Student: The target is a DUF427 domain-containing protein from Alphaproteobacteria, and the binder is a 64-residue minibinder.

Target sequence: MNKSDNIKIVIEQANWGVSVSFNGQVIADTTQAILYYEGERAAVYYFPRSDVRMDLCNKTMHKTQCRHKGEASYWDITVGKKYLENALWSYEEPIESASKIKGYIAFYMDKLGTTYIENR

Starting design: LRIRSSVFLGNLFAFEATDGRYFLFIALPDEPDDPPPPWTDPIEITRAEFERIVRAARRAAAAQ

Computed backbone of the complex, before any changes:
């Protein structure tokens, strides 16, 4: 067992409703989000793609690599006149340990500016 | 730390843990972000501080 691979990864379903807003528009709303925990890092909400307004998004050429999840693809988002580049990511072909988040969408919440998640 | 409830407000990510404690993560500015974005280590906060953030987030959402 590699010691660098001892970072604790926990993946669990969030059993509550959550939504994300950008520029006055709800851009994601689900009761089936997944919470991804990696060590002591902030948990990340992953949204089923069908519950995200992907019609407002365009896939970009940007990619990143994560040792624990694989290659992330990115999308920009436009709502009205507001545009954020590479504000969403997804692991479309994740490493096995992250297979539960395959195809799910996560957001850079800090870039969205007026985001809100509410437990319902 | 597992989340029972949470809220995002700008660069703040606040949550109530299942063990009854409350925490805050603050996004680090001006860094190129690989997912997940770079956040501070968890900062323990009080229930009152958590609830102030929740109320501020609700006001921001309602002001749209």
């Amino acid at each position: 067992m590699n010691k660098s691979d001892n970072i604790k990864i926990v993946i669990e379903q969030a059993n509550w409703g959550v939504s994300v807003s950008f520029n006055g528009q709800v851009i994601a709303d689900t009761t089936q989000a997944i919470l991804y925990y990696e060590g002591e890092r902030a948990a990340v909400y992953y949204f089923p793609r069908s519950d995200v307004r992907m019609d407002l998004c365009n896939k970009t050429m940007h990619k990143t690599q994560c040792r624990h999840k694989g290659e992330a693809s990115y999308w920009d988002i436009t709502v009205g006149k507001k545009y954020l580049e590479n504000a969403l990511w997804s692991y479309e072909e994740p490493i096995e340990s992250a297979s539960k988040i395959k195809g799910y969408i996560a957001f850079y919440m800090d870039k969205l500016g007026t985001t809100y998640i509410e437990n319902r | 730390l597992r989340i029972r409830s949470s809220v995002f407000l700008g660069n703040l990510f606040a949550f109530e843990a299942t063990d009854g404690r409350y925490f805050l993560f603050i996004a680090l500015p001006d860094e190129p972000d690989d997912p997940p974005p770079p956040w501070t280590d968890p900062i323990e906060i009080t229930r009152a501080e958590f609830e102030r953030i929740v109320r501020a987030a609700r006001r921001a959402a309602a002001a749209q």

How does this design sit on the target?

Tutor: Every structure and effect on binding here comes from computation, not experiment. The binder's opening loop and first strand lie along the target, with R2 pairing with target E12, I3 against target W16, L35 and Y37, and S6 and F8 meeting target Y45. Binder F13, F25 and W39 gather around target A42, while a proline-rich loop reaches target Y74, W89 and Y108.

Student: Round one is I3E, at the loop isoleucine that rests on target W16, L35 and Y37 and makes a backbone hydrogen bond to Y37. Would this variant lose grip?

Tutor: Yes, its predicted grip loosens, and it has no reliable placement on the target. A charged carboxylate is probably a poor match for that hydrophobic patch. The starting design remains the current lead.

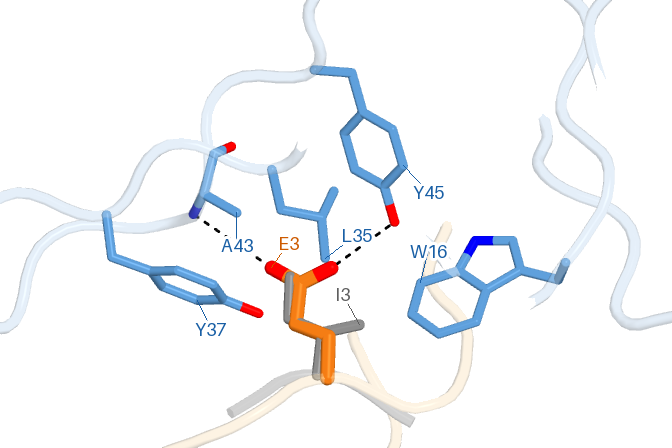
Binder mutation I3E near target W16, L35 and Y37, with the old side chain gray, the new one orange and target residues blue. Only one of the repeated predictions is pictured each time, with dashes for its possible hydrogen bonds; the description keeps to bonds found in a majority of the models.

Student: Round two is N11R, at a loop residue that grazes target D110. Which binds more strongly, the variant or the current lead?

Tutor: The variant is predicted to be stronger, so N11R is carried forward. The arginine makes no lasting target contact, and binder F25 leaves target R41. Attraction toward the acidic D110 is plausible, but the contacts don't establish it.

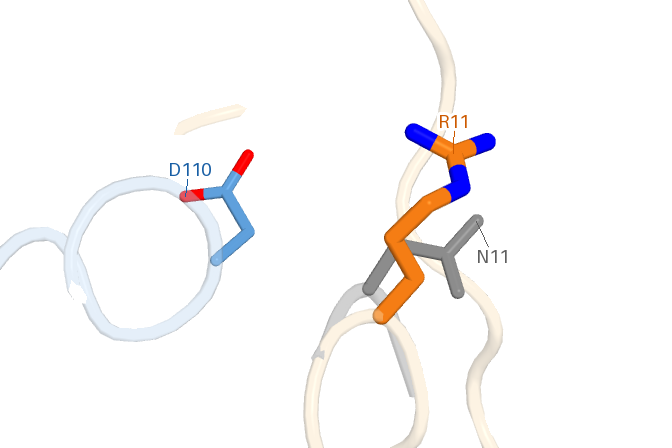
Binder mutation N11R beside target D110.

Student: Round three is P38H, at a loop proline with no stable target contact. True or false: it would favor binding.

Tutor: True, as modelled, and P38H joins the lead. The histidine also finds no steady partner, but binder D30 gains a salt bridge with target K111, and binder L9 and A57 meet target T115. Binder P36 loses its backbone hydrogen bond to target R41. Removing a rigid proline may let the binder settle differently.

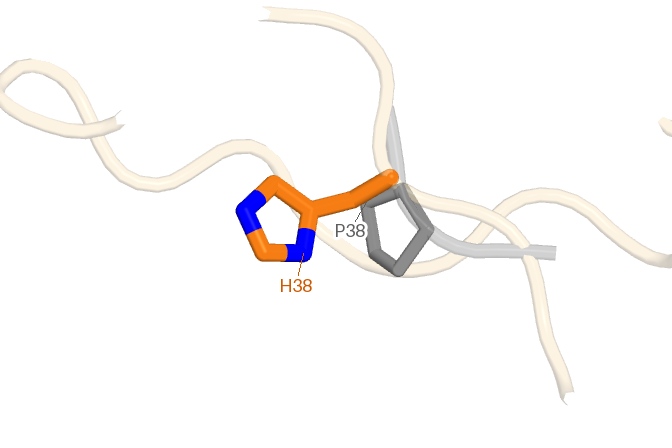
Binder mutation P38H, with no target residue near enough to draw.

Student: Round four combines R2L and D30A. Binder R2 touches target V10 and Y37 and pairs with E12, while binder D30 pairs with target K111 near the like-charged D110. How does affinity change?

Tutor: Predicted affinity falls sharply, with no dependable bound arrangement, so neither is kept. Each mutation removes a salt-bridging charge, which could explain the loss, but their shares can't be separated.

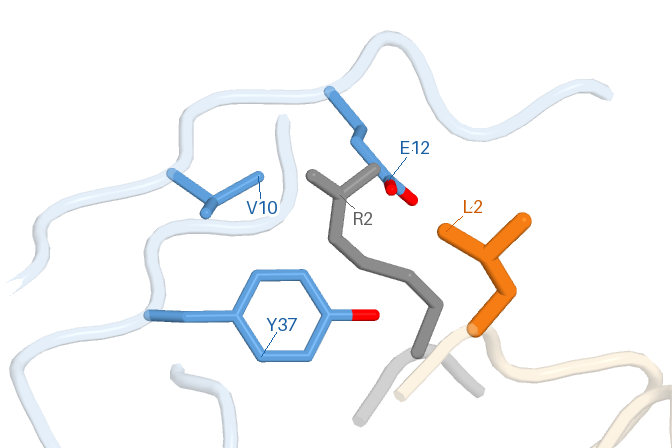
Binder mutation R2L near target V10, E12 and Y37.

Student: Round five is P36E, at a loop proline lying against target Y74, W89 and Y108. Would the grip loosen?

Tutor: No, the computed grip stays about the same, and the lead stands. The glutamate touches target R41 and forms a salt bridge with K69, and binder D34 pairs with target R41. These gains may offset the lost contacts with the target's aromatic rings and T115.

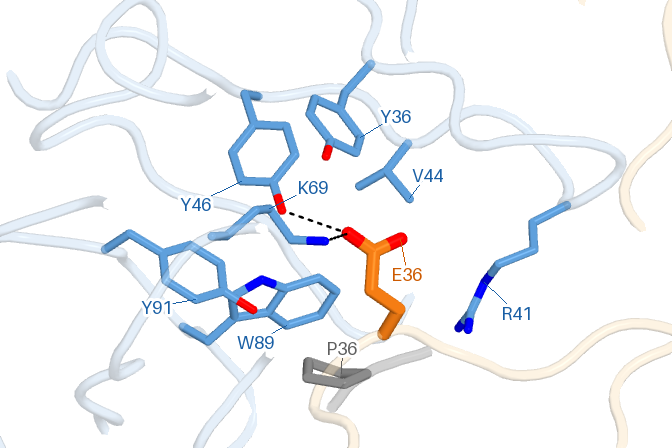
Binder mutation P36E near target R41, K69 and W89.

Student: Round six is S6Q, at the first-strand serine that hydrogen-bonds to target Y45. How does it rank against the current lead?

Tutor: The lead is predicted to bind far more strongly, so serine stays. The variant can't be placed with confidence. Glutamine can also form hydrogen bonds, but it is probably too long for this spot.

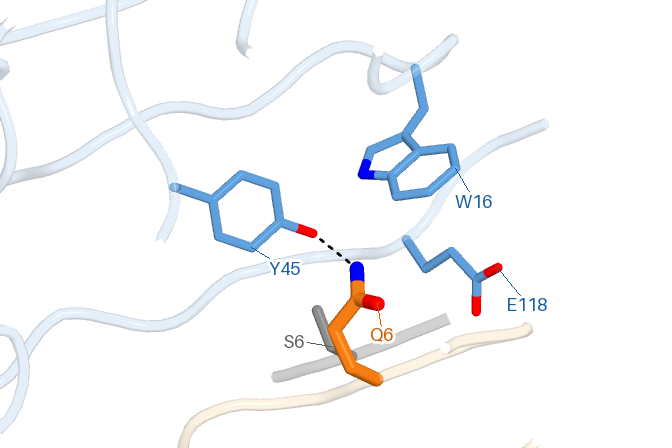
Binder mutation S6Q near target W16, Y45 and E118.

Student: Round seven pairs F25H with P37N. The third-strand phenylalanine touches target R41 and A42, and the loop proline touches target V44, W89 and Y108. True or false: the pair would favor binding.

Tutor: True, by a large predicted margin, and both enter the lead. Binder H25 keeps target A42, and binder N37 keeps target W89 and Y108. Binder D30 now rests against Y108 and hydrogen-bonds to it, while binder A57 leaves target T115. A more pliable loop may fit better, though neither mutation can take the credit alone.

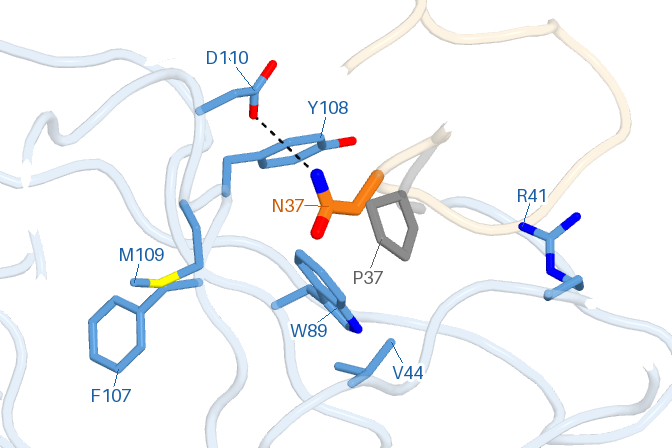
Binder mutation P37N near target V44, W89 and Y108.

Student: Round eight combines I3W and F8L. The isoleucine sits on target W16 and L35, and the phenylalanine on target Y45, M109 and I117. What happens to affinity?

Tutor: It is expected to drop steeply, and both are set aside. No trustworthy complex emerges. Tryptophan may crowd its patch, leucine may fit less well than a flat ring, or both.

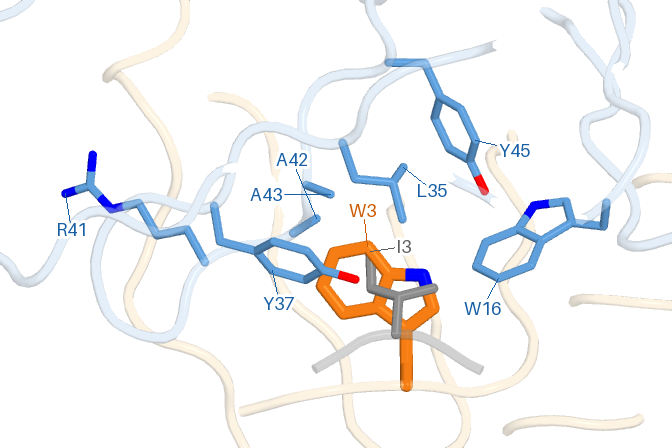
Binder mutation I3W near target W16, L35 and Y37.

Student: Round nine puts F8N at that same site, together with P35V at a loop proline touching target C66. Would this variant lose grip?

Tutor: Yes, its modelled grip loosens, so the lead is unchanged. The asparagine retains only target M109, and the valine just brushes target R41. Binder D30 leaves target Y108, although binder W39 gains target D110. Poorer packing at either mutated site could be responsible.

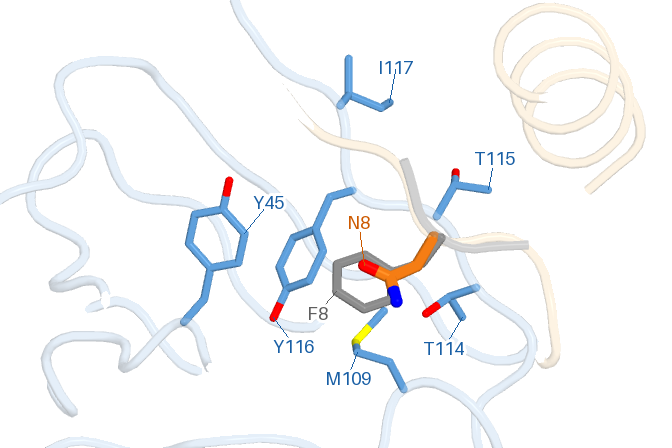
Binder mutation F8N near target Y45, M109 and I117.

Student: Round ten is F13L, where the second strand rests on target A42. Which binds more strongly, variant or lead?

Tutor: The current lead, by prediction, so F13 stays. Leucine hardly reaches A42, and new contacts from binder I3 to target Y37 and binder S6 to target Y45 don't make up the difference. Covering a small alanine probably takes the ring's longer reach.

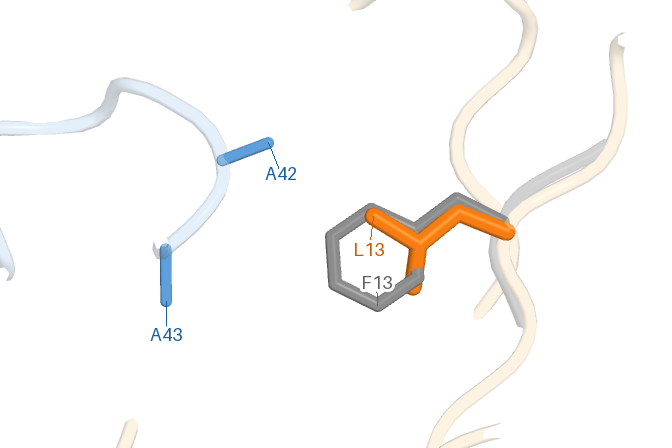
Binder mutation F13L beside target A42 and A43.

Student: Round eleven is V54I, at a helix residue that only skims target Y116. True or false: it would favor binding.

Tutor: False; predicted binding is essentially unaffected, and valine is retained. Isoleucine has no persistent target contact, so this conservative change probably lies too far toward the edge to matter.

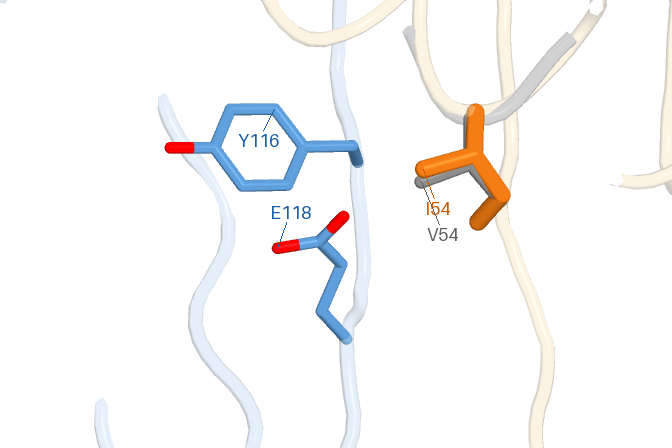
Binder mutation V54I near target Y116 and E118.

Student: Round twelve is F8W, at the ring lying on target Y45, M109 and I117. How does it change affinity?

Tutor: It lowers computed affinity greatly and is dropped. Tryptophan still touches target Y45 and M109, and trades I117 for Y116. Its larger ring system may be too bulky to let the strand sit comfortably.

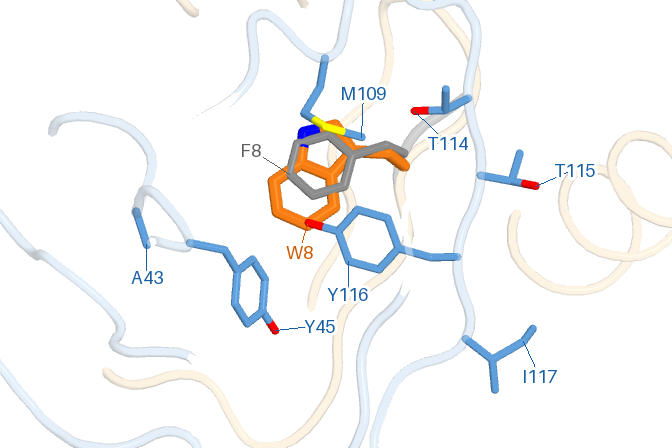
Binder mutation F8W near target Y45, M109, Y116 and I117.

Student: Round thirteen combines F8T, at that same ring, with G10L, at a loop glycine in faint contact with target M109, D110 and G113. Would the grip loosen?

Tutor: Yes, severely in the prediction, and neither is kept. The variant finds no convincing position. Threonine may leave a gap, while leucine may crowd the target or strain a turn suited to glycine.

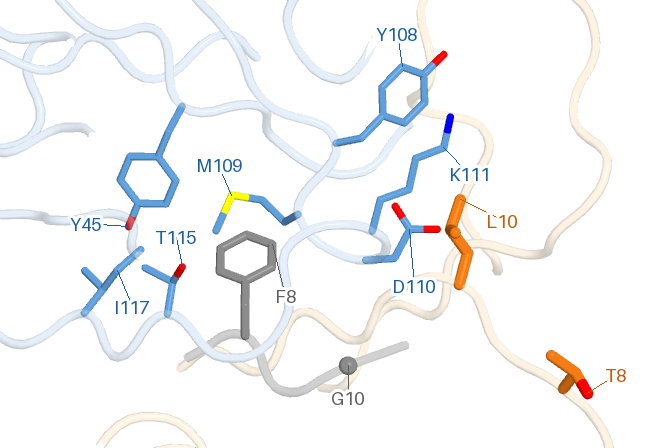
The F8T, G10L variant laid onto the earlier design's pose, near target Y45, M109, D110 and I117.

Student: Round fourteen is R2E, at the arginine that lies on target V10 and Y37 and pairs with E12. How does it rank against the lead?

Tutor: The lead is predicted to be far stronger and keeps its arginine. The variant's placement is uncertain, but reversing the charge likely turns attraction to target E12 into repulsion.

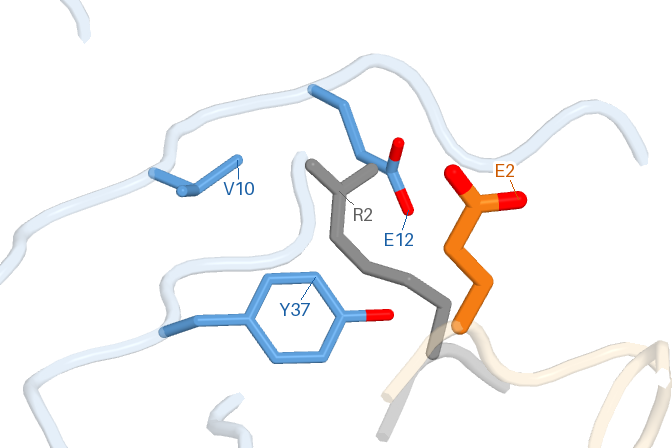
The R2E variant laid onto the earlier design's pose, near target V10, E12 and Y37.

Student: Round fifteen pairs H25F with R52E. The histidine touches target A42, and the helix arginine has no regular target partner. True or false: the pair would favor binding.

Tutor: False; it is expected to disfavor binding, so the lead holds. The restored phenylalanine still touches A42, and the glutamate has no steady contact, so the contacts don't explain the loss. Either the ring swap or the more negative charge could matter.

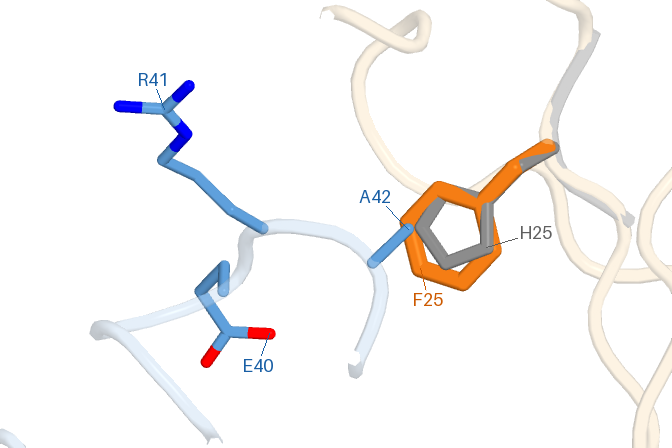
Binder mutation H25F near target E40, R41 and A42.

Student: Round sixteen is A27N, at a loop alanine against target D110. What does it do to affinity?

Tutor: It lowers predicted affinity, and alanine stays. Asparagine still touches D110, but binder D30 loses target Y108 and binder N37 loses target W89. The larger side chain may nudge the loop out of place.

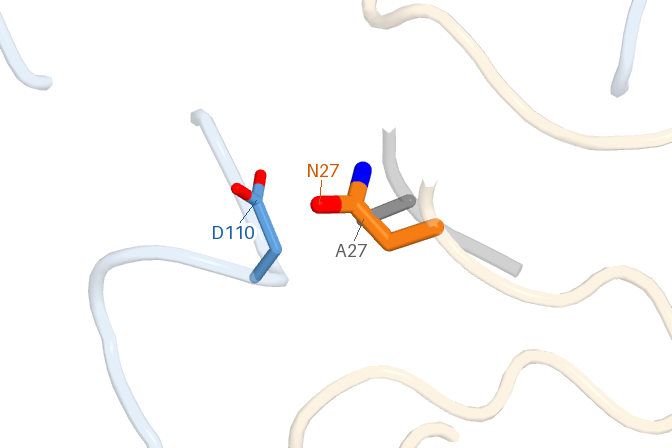
Binder mutation A27N beside target D110.

Student: Round seventeen is F8H, again at the ring touching target Y45, M109 and I117. Would this variant lose grip?

Tutor: No, its modelled grip is about the same, and the lead keeps F8. Histidine touches only target M109, and binder N37 leaves target W89. Given the tryptophan result, a flat ring of modest size may matter more than any particular contact.

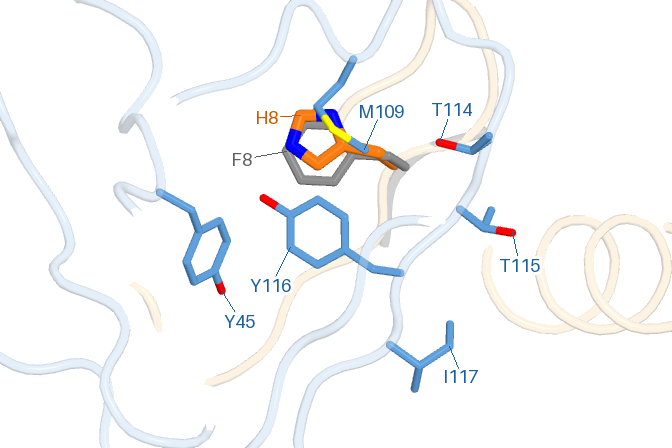
Binder mutation F8H near target Y45, M109 and I117.

Student: Round eighteen combines P36I and A60Y. The proline lies on target Y74, W89 and Y108, and the helix alanine on target T114. Which is stronger, variant or lead?

Tutor: Neither; they look equivalent in the prediction, so the lead stays. Isoleucine only grazes target E38, R41, V44 and K69, while tyrosine keeps target T114 and hydrogen-bonds to the backbone of G113. Binder D30 loses its hydrogen bond to target Y108, and binder N37 leaves target W89. Gains at the helix may balance losses in the loop.

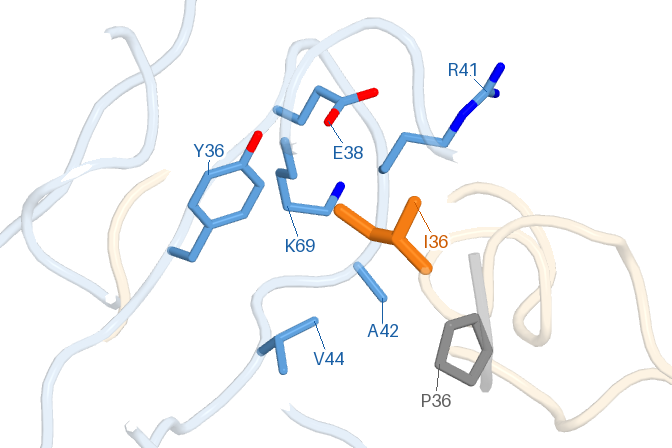
Binder mutation P36I near target E38, R41, V44 and K69, with the old binder laid onto the new pose.

Student: Which design ranks best overall?

Tutor: The one from round seven, carrying N11R, F25H, P37N and P38H. It is predicted to bind far better than the start, with a confidently modelled interface.

Final design: LRIRSSVFLGRLFAFEATDGRYFLHIALPDEPDDPPNHWTDPIEITRAEFERIVRAARRAAAAQ

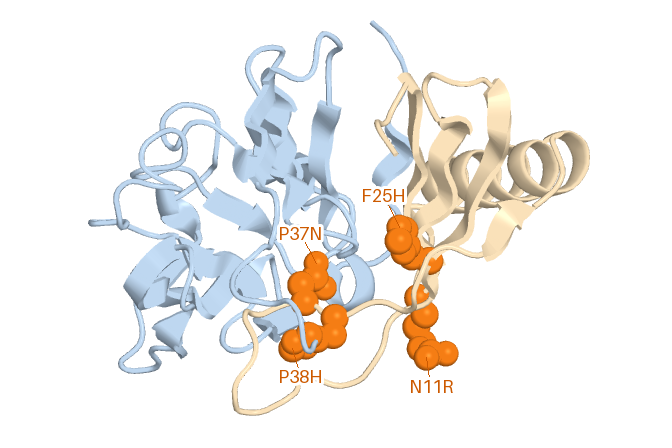
The whole final complex, with the target pale blue, the binder pale orange and side chains that differ from the start as orange spheres.

Student: What does this target want from a binder?

Tutor: The predictions favor a closely fitted opening loop and first strand. That means a positive residue at binder position 2 for target E12, a hydrophobic isoleucine at 3 for target W16 and L35, and a small hydrogen-bonding serine at 6 for target Y45. Position 8 suits a modest ring, phenylalanine or histidine, against target M109. Farther along, they favor phenylalanine at 13 over target A42 and a small residue at 27 beside target D110.

They also favor binder R11 and H38, apparently through indirect effects, and H25 together with N37, with the loop lying against target W89 and Y108. Binder positions 36, 54 and 60 tolerate the changes tried, without gain. What the predictions discourage is negative charge at 2 or 3, extra bulk at 6, 8 or 27, and a shorter side chain at 13.